A binder at this site on the MPN domain-containing protein from Candidatus Schekmanbacteria has to cover exposed hydrophobic side chains, many of them on a helix, while accommodating the charged and polar groups around them. The binder here was a nanobody, with residues numbered sequentially along each chain. All structures and binding effects below were computed, and none was measured.

Target sequence: MLEIPKKIFEEMIEHLRSEFPFEGCGVLAGKRNKVEKLIRLTNTKKSPTAYLADPFEQLNMLKEIEREQIEMLAIYHSHPNNEAYPSMEDIEKAFYNEQLYLIVSFLDKKNPVARIFSIVNREISEEKFKVF

Starting nanobody: QVQLQESGGGLVQAGGSLRLSCAKSGRGYSLLVMGWFRQAPGKEREFVAAIIWSDGSTNYADSVKGRFTILRDKGMNTAYLQMNSLEPEDTAVYYCAALAKHFVRPKTRGFWGQGTQVTVSS

A model of the two together, with the target as the first chain:
């Protein structure tokens, strides 16, 4: 079960809110199941329904993760006008069985909803996470 | 699974040149960016150069700008790092890195190459 510090969770929500009405994206990184760092990425699509993280920023993120000896624990993104559930495009982008996807919905802009999933062979499974 | 085949390292005198290559193979997904990092003994791995696969735009570390050139051959899924005016400070293990599609987990095999030793003697 992924464990996310409250401060990091709030920073993620604020990042995604600042990208509204477009999808925002980034990474939650840490060790084992504990998130230690938030890494914001730029959505190069500038779209409310799709994202593509900037390739150079992704490369820098991987350098950072390597240098600090932490792991990419979850990829996060927002759905400005849809529920917190993987879209068909999200499923098509899910290549790795071991990757967690955290999706934040702003259907209720004041009370965003966050859910976390694994996607294996196009099959969606909801996972649990804890904010502490 | 992505596999990276690296070649081109070795021993060279200061002022000399070497050319590294990194060929990507593996199952059916598009390449977003290829690049090199390097790690000298006792130092952290540092960025060297990268190329965006779709449009060929490049990015270089300041320490190599003007001396190193990264090139791509899209037909062979291969990147080349031409290293000119080599100095002893360029001595390191050079690691090819590839981003294919959205997000590659760092622990996924095929993201990093096995490394190629470059040694520059004075």
């Amino acid at each position: 079960m992924l464990e996310i510090p409250k401060k990091i969770f709030e920073e993620m929500i604020e990042h995604l809110r600042s990208e509204f009405p477009f999808e925002g994206c980034g990474v939650l990184a840490g060790k084992r199941n504990k998130v230690e760092k938030l890494i914001r990425l730029t959505n190069t699509k500038k779209s409310p329904t799709a994202y593509l993280a900037d390739p150079f920023e992704q490369l820098n993120m991987l350098k950072e993760i390597e240098r600090e000896q932490i792991e990419m624990l979850a990829i996060y993104h927002s759905h400005p006008n849809n529920e917190a559930y993987p879209s068909m495009e999200d499923i098509e982008k899910a290549f790795y069985n071991e990757q967690l996807y955290l999706i934040v919905s702003f259907l209720d802009k004041k009370n965003p909803v966050a859910r976390i999933f694994s996607i294996v062979n196009r099959e969606i499974s909801e996972e649990k996470f804890k904010v502490f | 699974q992505v596999q990276l085949q690296e070649s081109g390292g070795g021993l060279v005198q200061a002022g000399g040149s070497l050319r590294l290559s990194c060929a990507k193979s593996g199952r059916g997904y598009s390449l977003l960016v290829m690049g090199w990092f390097r790690q000298a003994p006792g130092k952290e791995r540092e960025f060297v150069a990268a190329i965006i696969w779709s449009d060929g735009s490049t990015n270089y570390a300041d320490s190599v700008k003007g001396r190193f050139t990264i090139l791509r051959d899209k037909g062979m899924n291969t990147a080349y790092l031409q290293m000119n005016s080599l100095e002893p400070e360029d001595t390191a293990v050079y690691y090819c890195a590839a981003l294919a599609k959205h997000f590659v987990r760092p622990k996924t095999r095929g993201f990093w190459g096995q490394g190629t030793q470059v040694t520059v003697s004075s």

At the start, the nanobody's CDR2 gathered around the target's Phe56, while Phe103 of CDR3 lay among hydrophobic target residues including Met61, Met72 and Ile75. Each design altered the nanobody in the incumbent, the best version up to that point.

The first design, with Ala100 to Pro and Arg109 to Val, was predicted to outbind the starting nanobody. Arg109 had made no stable contact, whereas valine settled against the target's Met61, Leu62 and Met72, a natural home for a nonpolar group. Position 100 had no lasting contact either way. The binder also shifted, bringing Leu32 onto the target's Pro55 and breaking Glu44's salt bridge to the target's Arg67. The changes could not be credited separately, and both were carried forward.

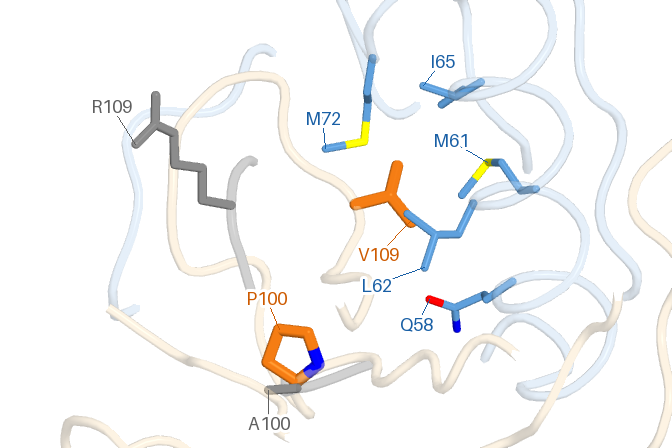
Arg109 to Val and Ala100 to Pro near the target's Met61, Leu62 and Met72, with the old binder overlaid on the new, old side chains gray, new ones orange and target residues blue. Dashes in these pictures mark polar contacts in a single prediction; the text follows the consensus of the predictions, so the two can differ.

With Leu99 to Phe and Arg105 to Leu, predicted engagement was far worse than the incumbent's, and no reliable complex emerged. Leu99 had rested against the target's Gln58, Leu59 and Leu62, and Arg105 had formed a backbone hydrogen bond to the target's Gln99. A rigid ring may have crowded the helix, though either change could have been responsible.

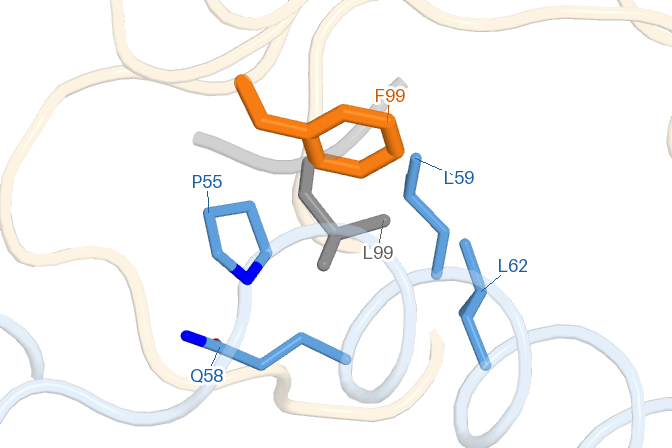
Leu99 to Phe beside the target's Gln58, Leu59 and Leu62.

For Val109 to Asn, the computed affinity declined. Asparagine gave up valine's fit against the target's Met61, Leu62 and Met72, and only grazed Leu62, Ile65 and Ile70. A polar amide probably suited this greasy patch poorly, even though the binder's Arg45 gained a salt bridge to the target's Glu66.

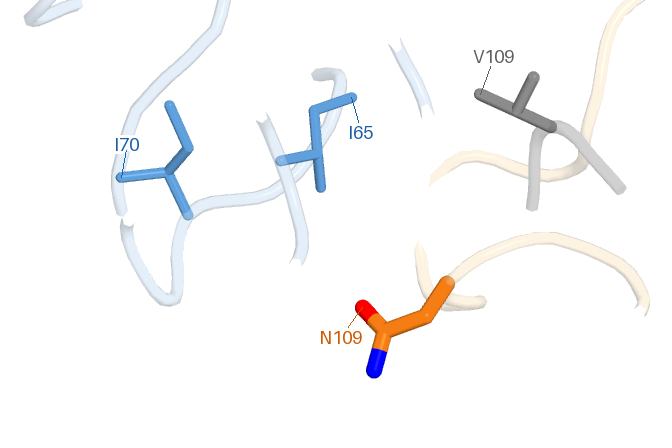
Val109 to Asn near the target's Ile65 and Ile70, with the old binder overlaid on the new.

In the modelled complex, Thr108 to Asp bound less favorably than the incumbent. Threonine had brushed the target's Met72, and aspartate found no steady partner. Its neighbors suffered too: Lys107 lost its packing against the target's Glu71, and Val109 against Met61. The added negative charge may have unsettled the loop near an acidic target residue.

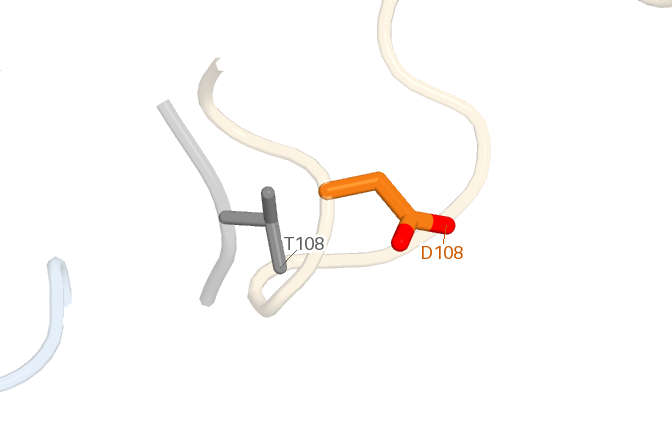
Thr108 to Asp, with no target residue close enough to be shown.

Ala50 to Pro was flagged as a large predicted loss of affinity. Alanine's methyl group had touched the target's Phe56, and with proline the binder could not be placed with confidence. Proline adds bulk and removes a backbone hydrogen bond donor, either of which could have disturbed this strand.

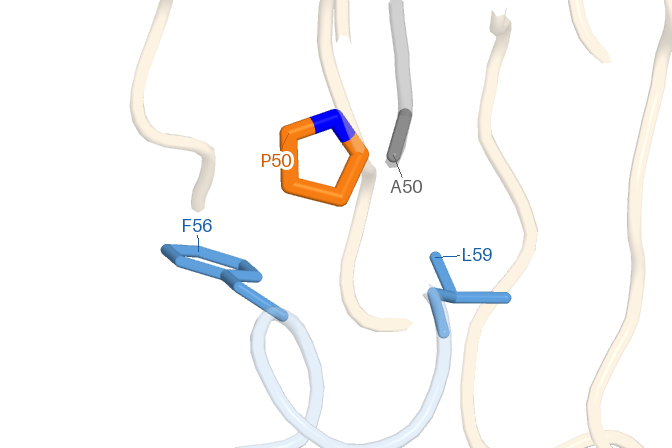
Ala50 to Pro beside the target's Phe56 and Leu59.

The binder with Asn59 to His and Val109 to Thr was predicted to fall far short of the incumbent. Histidine kept asparagine's contact with the target's Phe56, but the binder's Ala50 and Ile52 lost theirs. Threonine, though shaped like valine, held none of the contacts with the target's Met61, Leu62 and Met72. That echoed the asparagine result at 109, although the histidine may have shared the blame.

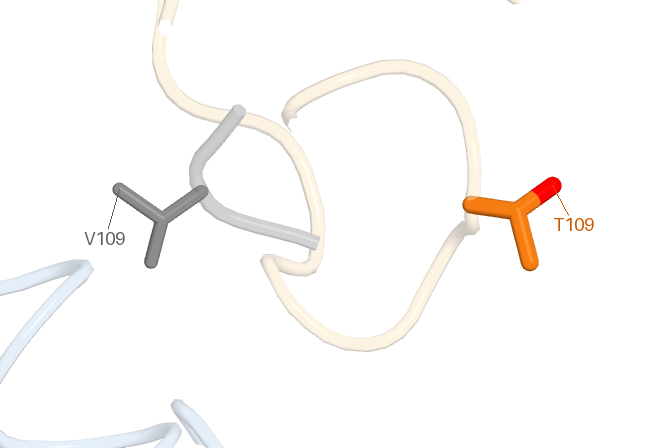
Val109 to Thr, with the old binder overlaid on the new and no target residue close enough to be shown.

With Ala50 to Leu, Leu99 to Asn and Pro106 to Glu, modelled engagement was far poorer, leaving no trustworthy arrangement to inspect. The design enlarged the side chain against the target's Phe56, put a polar group against its Leu59 and Leu62, and placed an acid where proline had skimmed its Glu98 and Gln99. Any of these could have been costly.

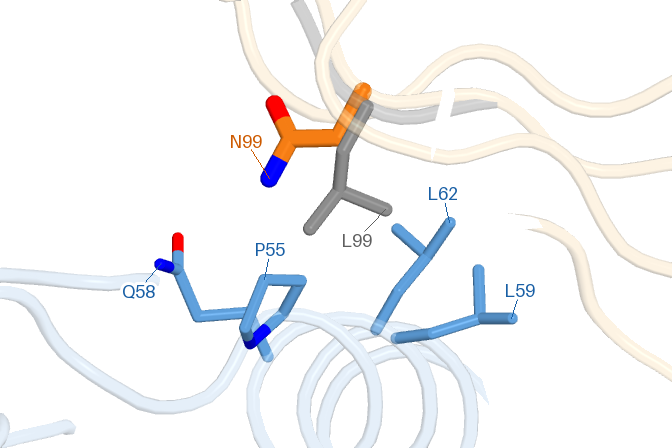
Leu99 to Asn, overlaid on the earlier complex beside the target's Gln58, Leu59 and Leu62.

For Leu32 to Phe with Gly35 to His, predicted affinity dropped sharply, and the complex was too uncertain to read. Leu32 had leaned on the target's Pro55, and Gly35 had lain just within reach of its Leu59. A ring in place of glycine may not have fitted, but its effect was not isolated.

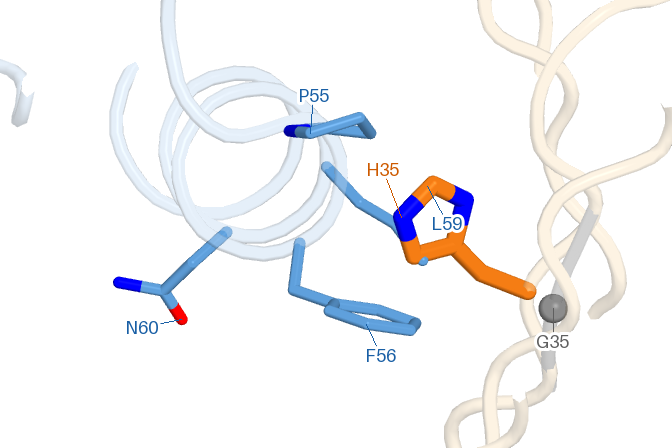
Gly35 to His, overlaid on the earlier complex near the target's Pro55, Phe56 and Leu59.

In simulation, Thr108 to Ile with Gly110 to Leu bound far less favorably, and no dependable complex formed. The original residues had made only glancing contact with the target's Met72 and Leu62, respectively. Added hydrophobic bulk might have cramped the loop or removed flexibility that the glycine supplied.

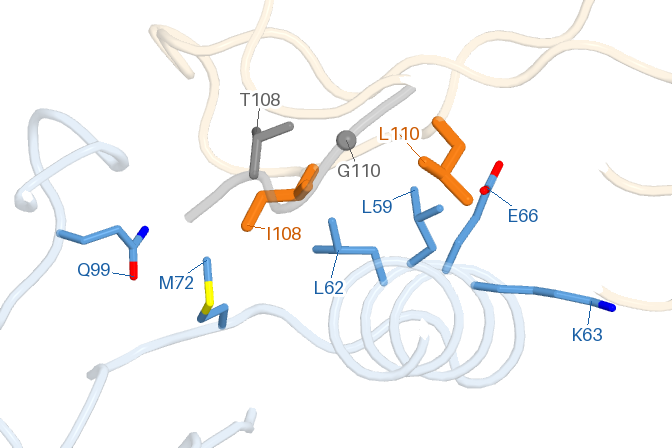
Thr108 to Ile and Gly110 to Leu near the target's Leu62, Glu66 and Met72.

The combination of Ser57 to Thr, Leu99 to Ile and Val104 to Gly registered as a predicted gain. Threonine, with its extra methyl, sat against the target's Phe56, which serine had only brushed, and the binder's Val33 also reached that ring. Isoleucine kept leucine's contacts with the target's Gln58, Leu59 and Leu62. Position 104 traded a faint touch on the target's Asn97 for one on Tyr96. Better coverage of Phe56 was a plausible but unproven cause, and all three changes entered the incumbent.

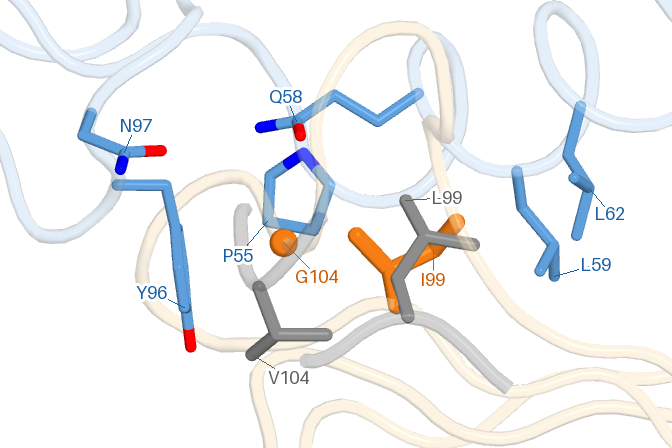
Leu99 to Ile and Val104 to Gly near the target's Gln58, Leu59, Leu62, Tyr96 and Asn97.

The binder with Arg105 to Ser was predicted to outbind that incumbent. Arginine had by then only skimmed the target's Tyr96, and serine lightly touched Met72, Tyr96 and Gln99. The clearer difference lay nearby, where Lys107 gained a hydrogen bond from its backbone to that of the target's Met72. The smaller residue probably let the loop settle closer, and it was kept.

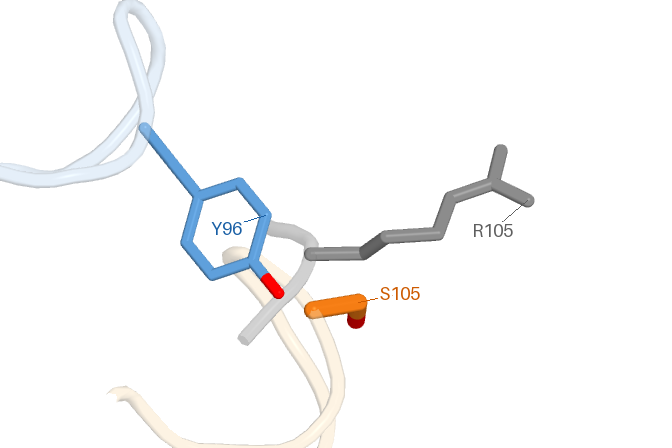
Arg105 to Ser beside the target's Tyr96.

With Ala50 to Val, the target was predicted to be engaged far less well. Valine retained the contact with the target's Phe56 and added Leu59, so the contacts did not explain the loss. Together with the proline and leucine designs, it suggested room for little more than a methyl group here.

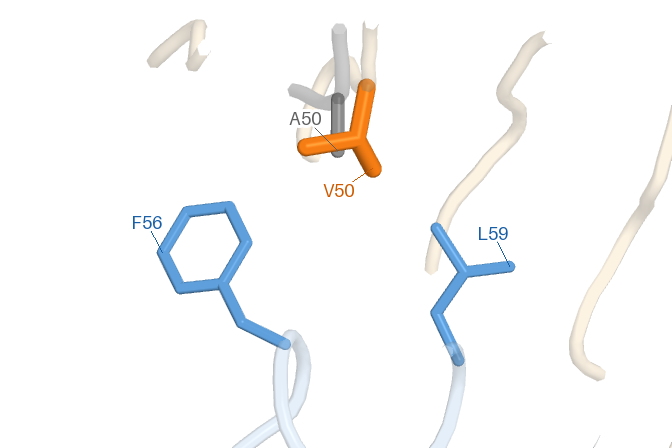
Ala50 to Val beside the target's Phe56 and Leu59.

For Leu32 to Met with Asn59 to Val, computed affinity fell steeply, and no convincing complex was found. The original residues had covered the target's Pro55 and Phe56, respectively. Both replacements were hydrophobic, so shape or the loss of asparagine's polar group may have mattered, but the cause remained unclear.

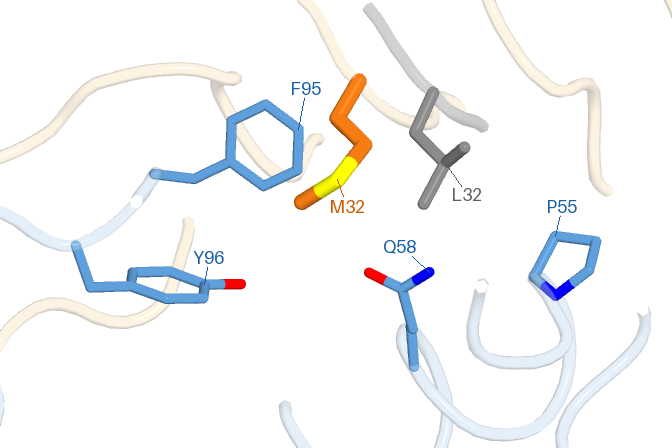
Leu32 to Met near the target's Pro55, Gln58, Phe95 and Tyr96.

In the models, Gly35 to Trp with Gly104 to Val bound far less favorably, with no credible placement. Gly35 had just reached the target's Leu59, and Gly104 now formed a backbone hydrogen bond to its Tyr96. Since earlier incumbents had tolerated Val104, suspicion fell mainly on the large tryptophan.

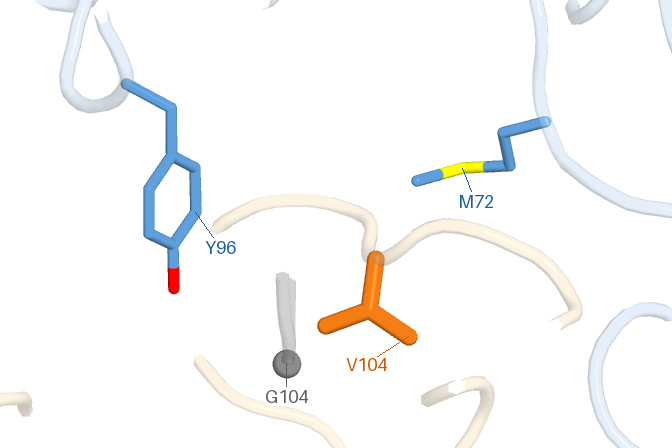
Gly104 to Val, overlaid on the earlier complex near the target's Met72 and Tyr96.

Thr57 to Ser with Ser105 to Arg was flagged as a predicted loss. Serine at 57 reduced the contact with the target's Phe56 to a graze. Arginine lay more firmly against the target's Tyr96 than Ser105 had, yet the pair still fared worse, consistent with the earlier preference for serine at 105.

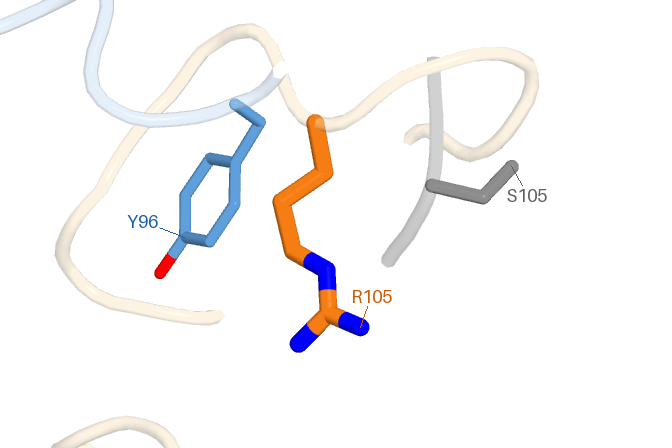
Ser105 to Arg beside the target's Tyr96.

The best design overall was therefore the one completed by Arg105 to Ser, which also carried Thr57, Ile99, Pro100, Gly104 and Val109. Its predicted binding was far better than the starting nanobody's, and its interface was modelled with confidence.

Final nanobody: QVQLQESGGGLVQAGGSLRLSCAKSGRGYSLLVMGWFRQAPGKEREFVAAIIWSDGTTNYADSVKGRFTILRDKGMNTAYLQMNSLEPEDTAVYYCAAIPKHFGSPKTVGFWGQGTQVTVSS

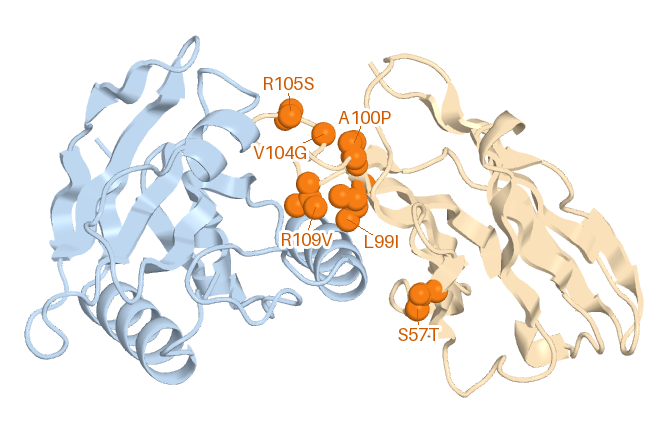
The whole final complex, with the target pale blue, the binder pale orange and side chains that differ from the start as orange spheres.

The predictions favored a close, largely nonpolar fit. The target's Pro55 and Phe56 were covered by the binder's Leu32, Val33, Ala50, Ile52, Thr57 and Asn59, with position 50 best left as alanine. An aliphatic residue at binder position 99 suited the target's Gln58 and Leu59. Aromatic Phe103 and nonpolar Val109 shared the target's Met61 and Met72, while framework Phe37 and Trp112 lay along its helix. Small binder residues at 104 and 105 accompanied backbone hydrogen bonds to the target's Tyr96, Gln99 and Met72, and positively charged Lys107 paired with its Glu71. The models argued against polar side chains at binder position 109, an acid at 108 and anything larger at 50. Less certainly, because these came only in combinations, they also disfavored bulk at 35 and 110 and an aromatic or polar residue at 99.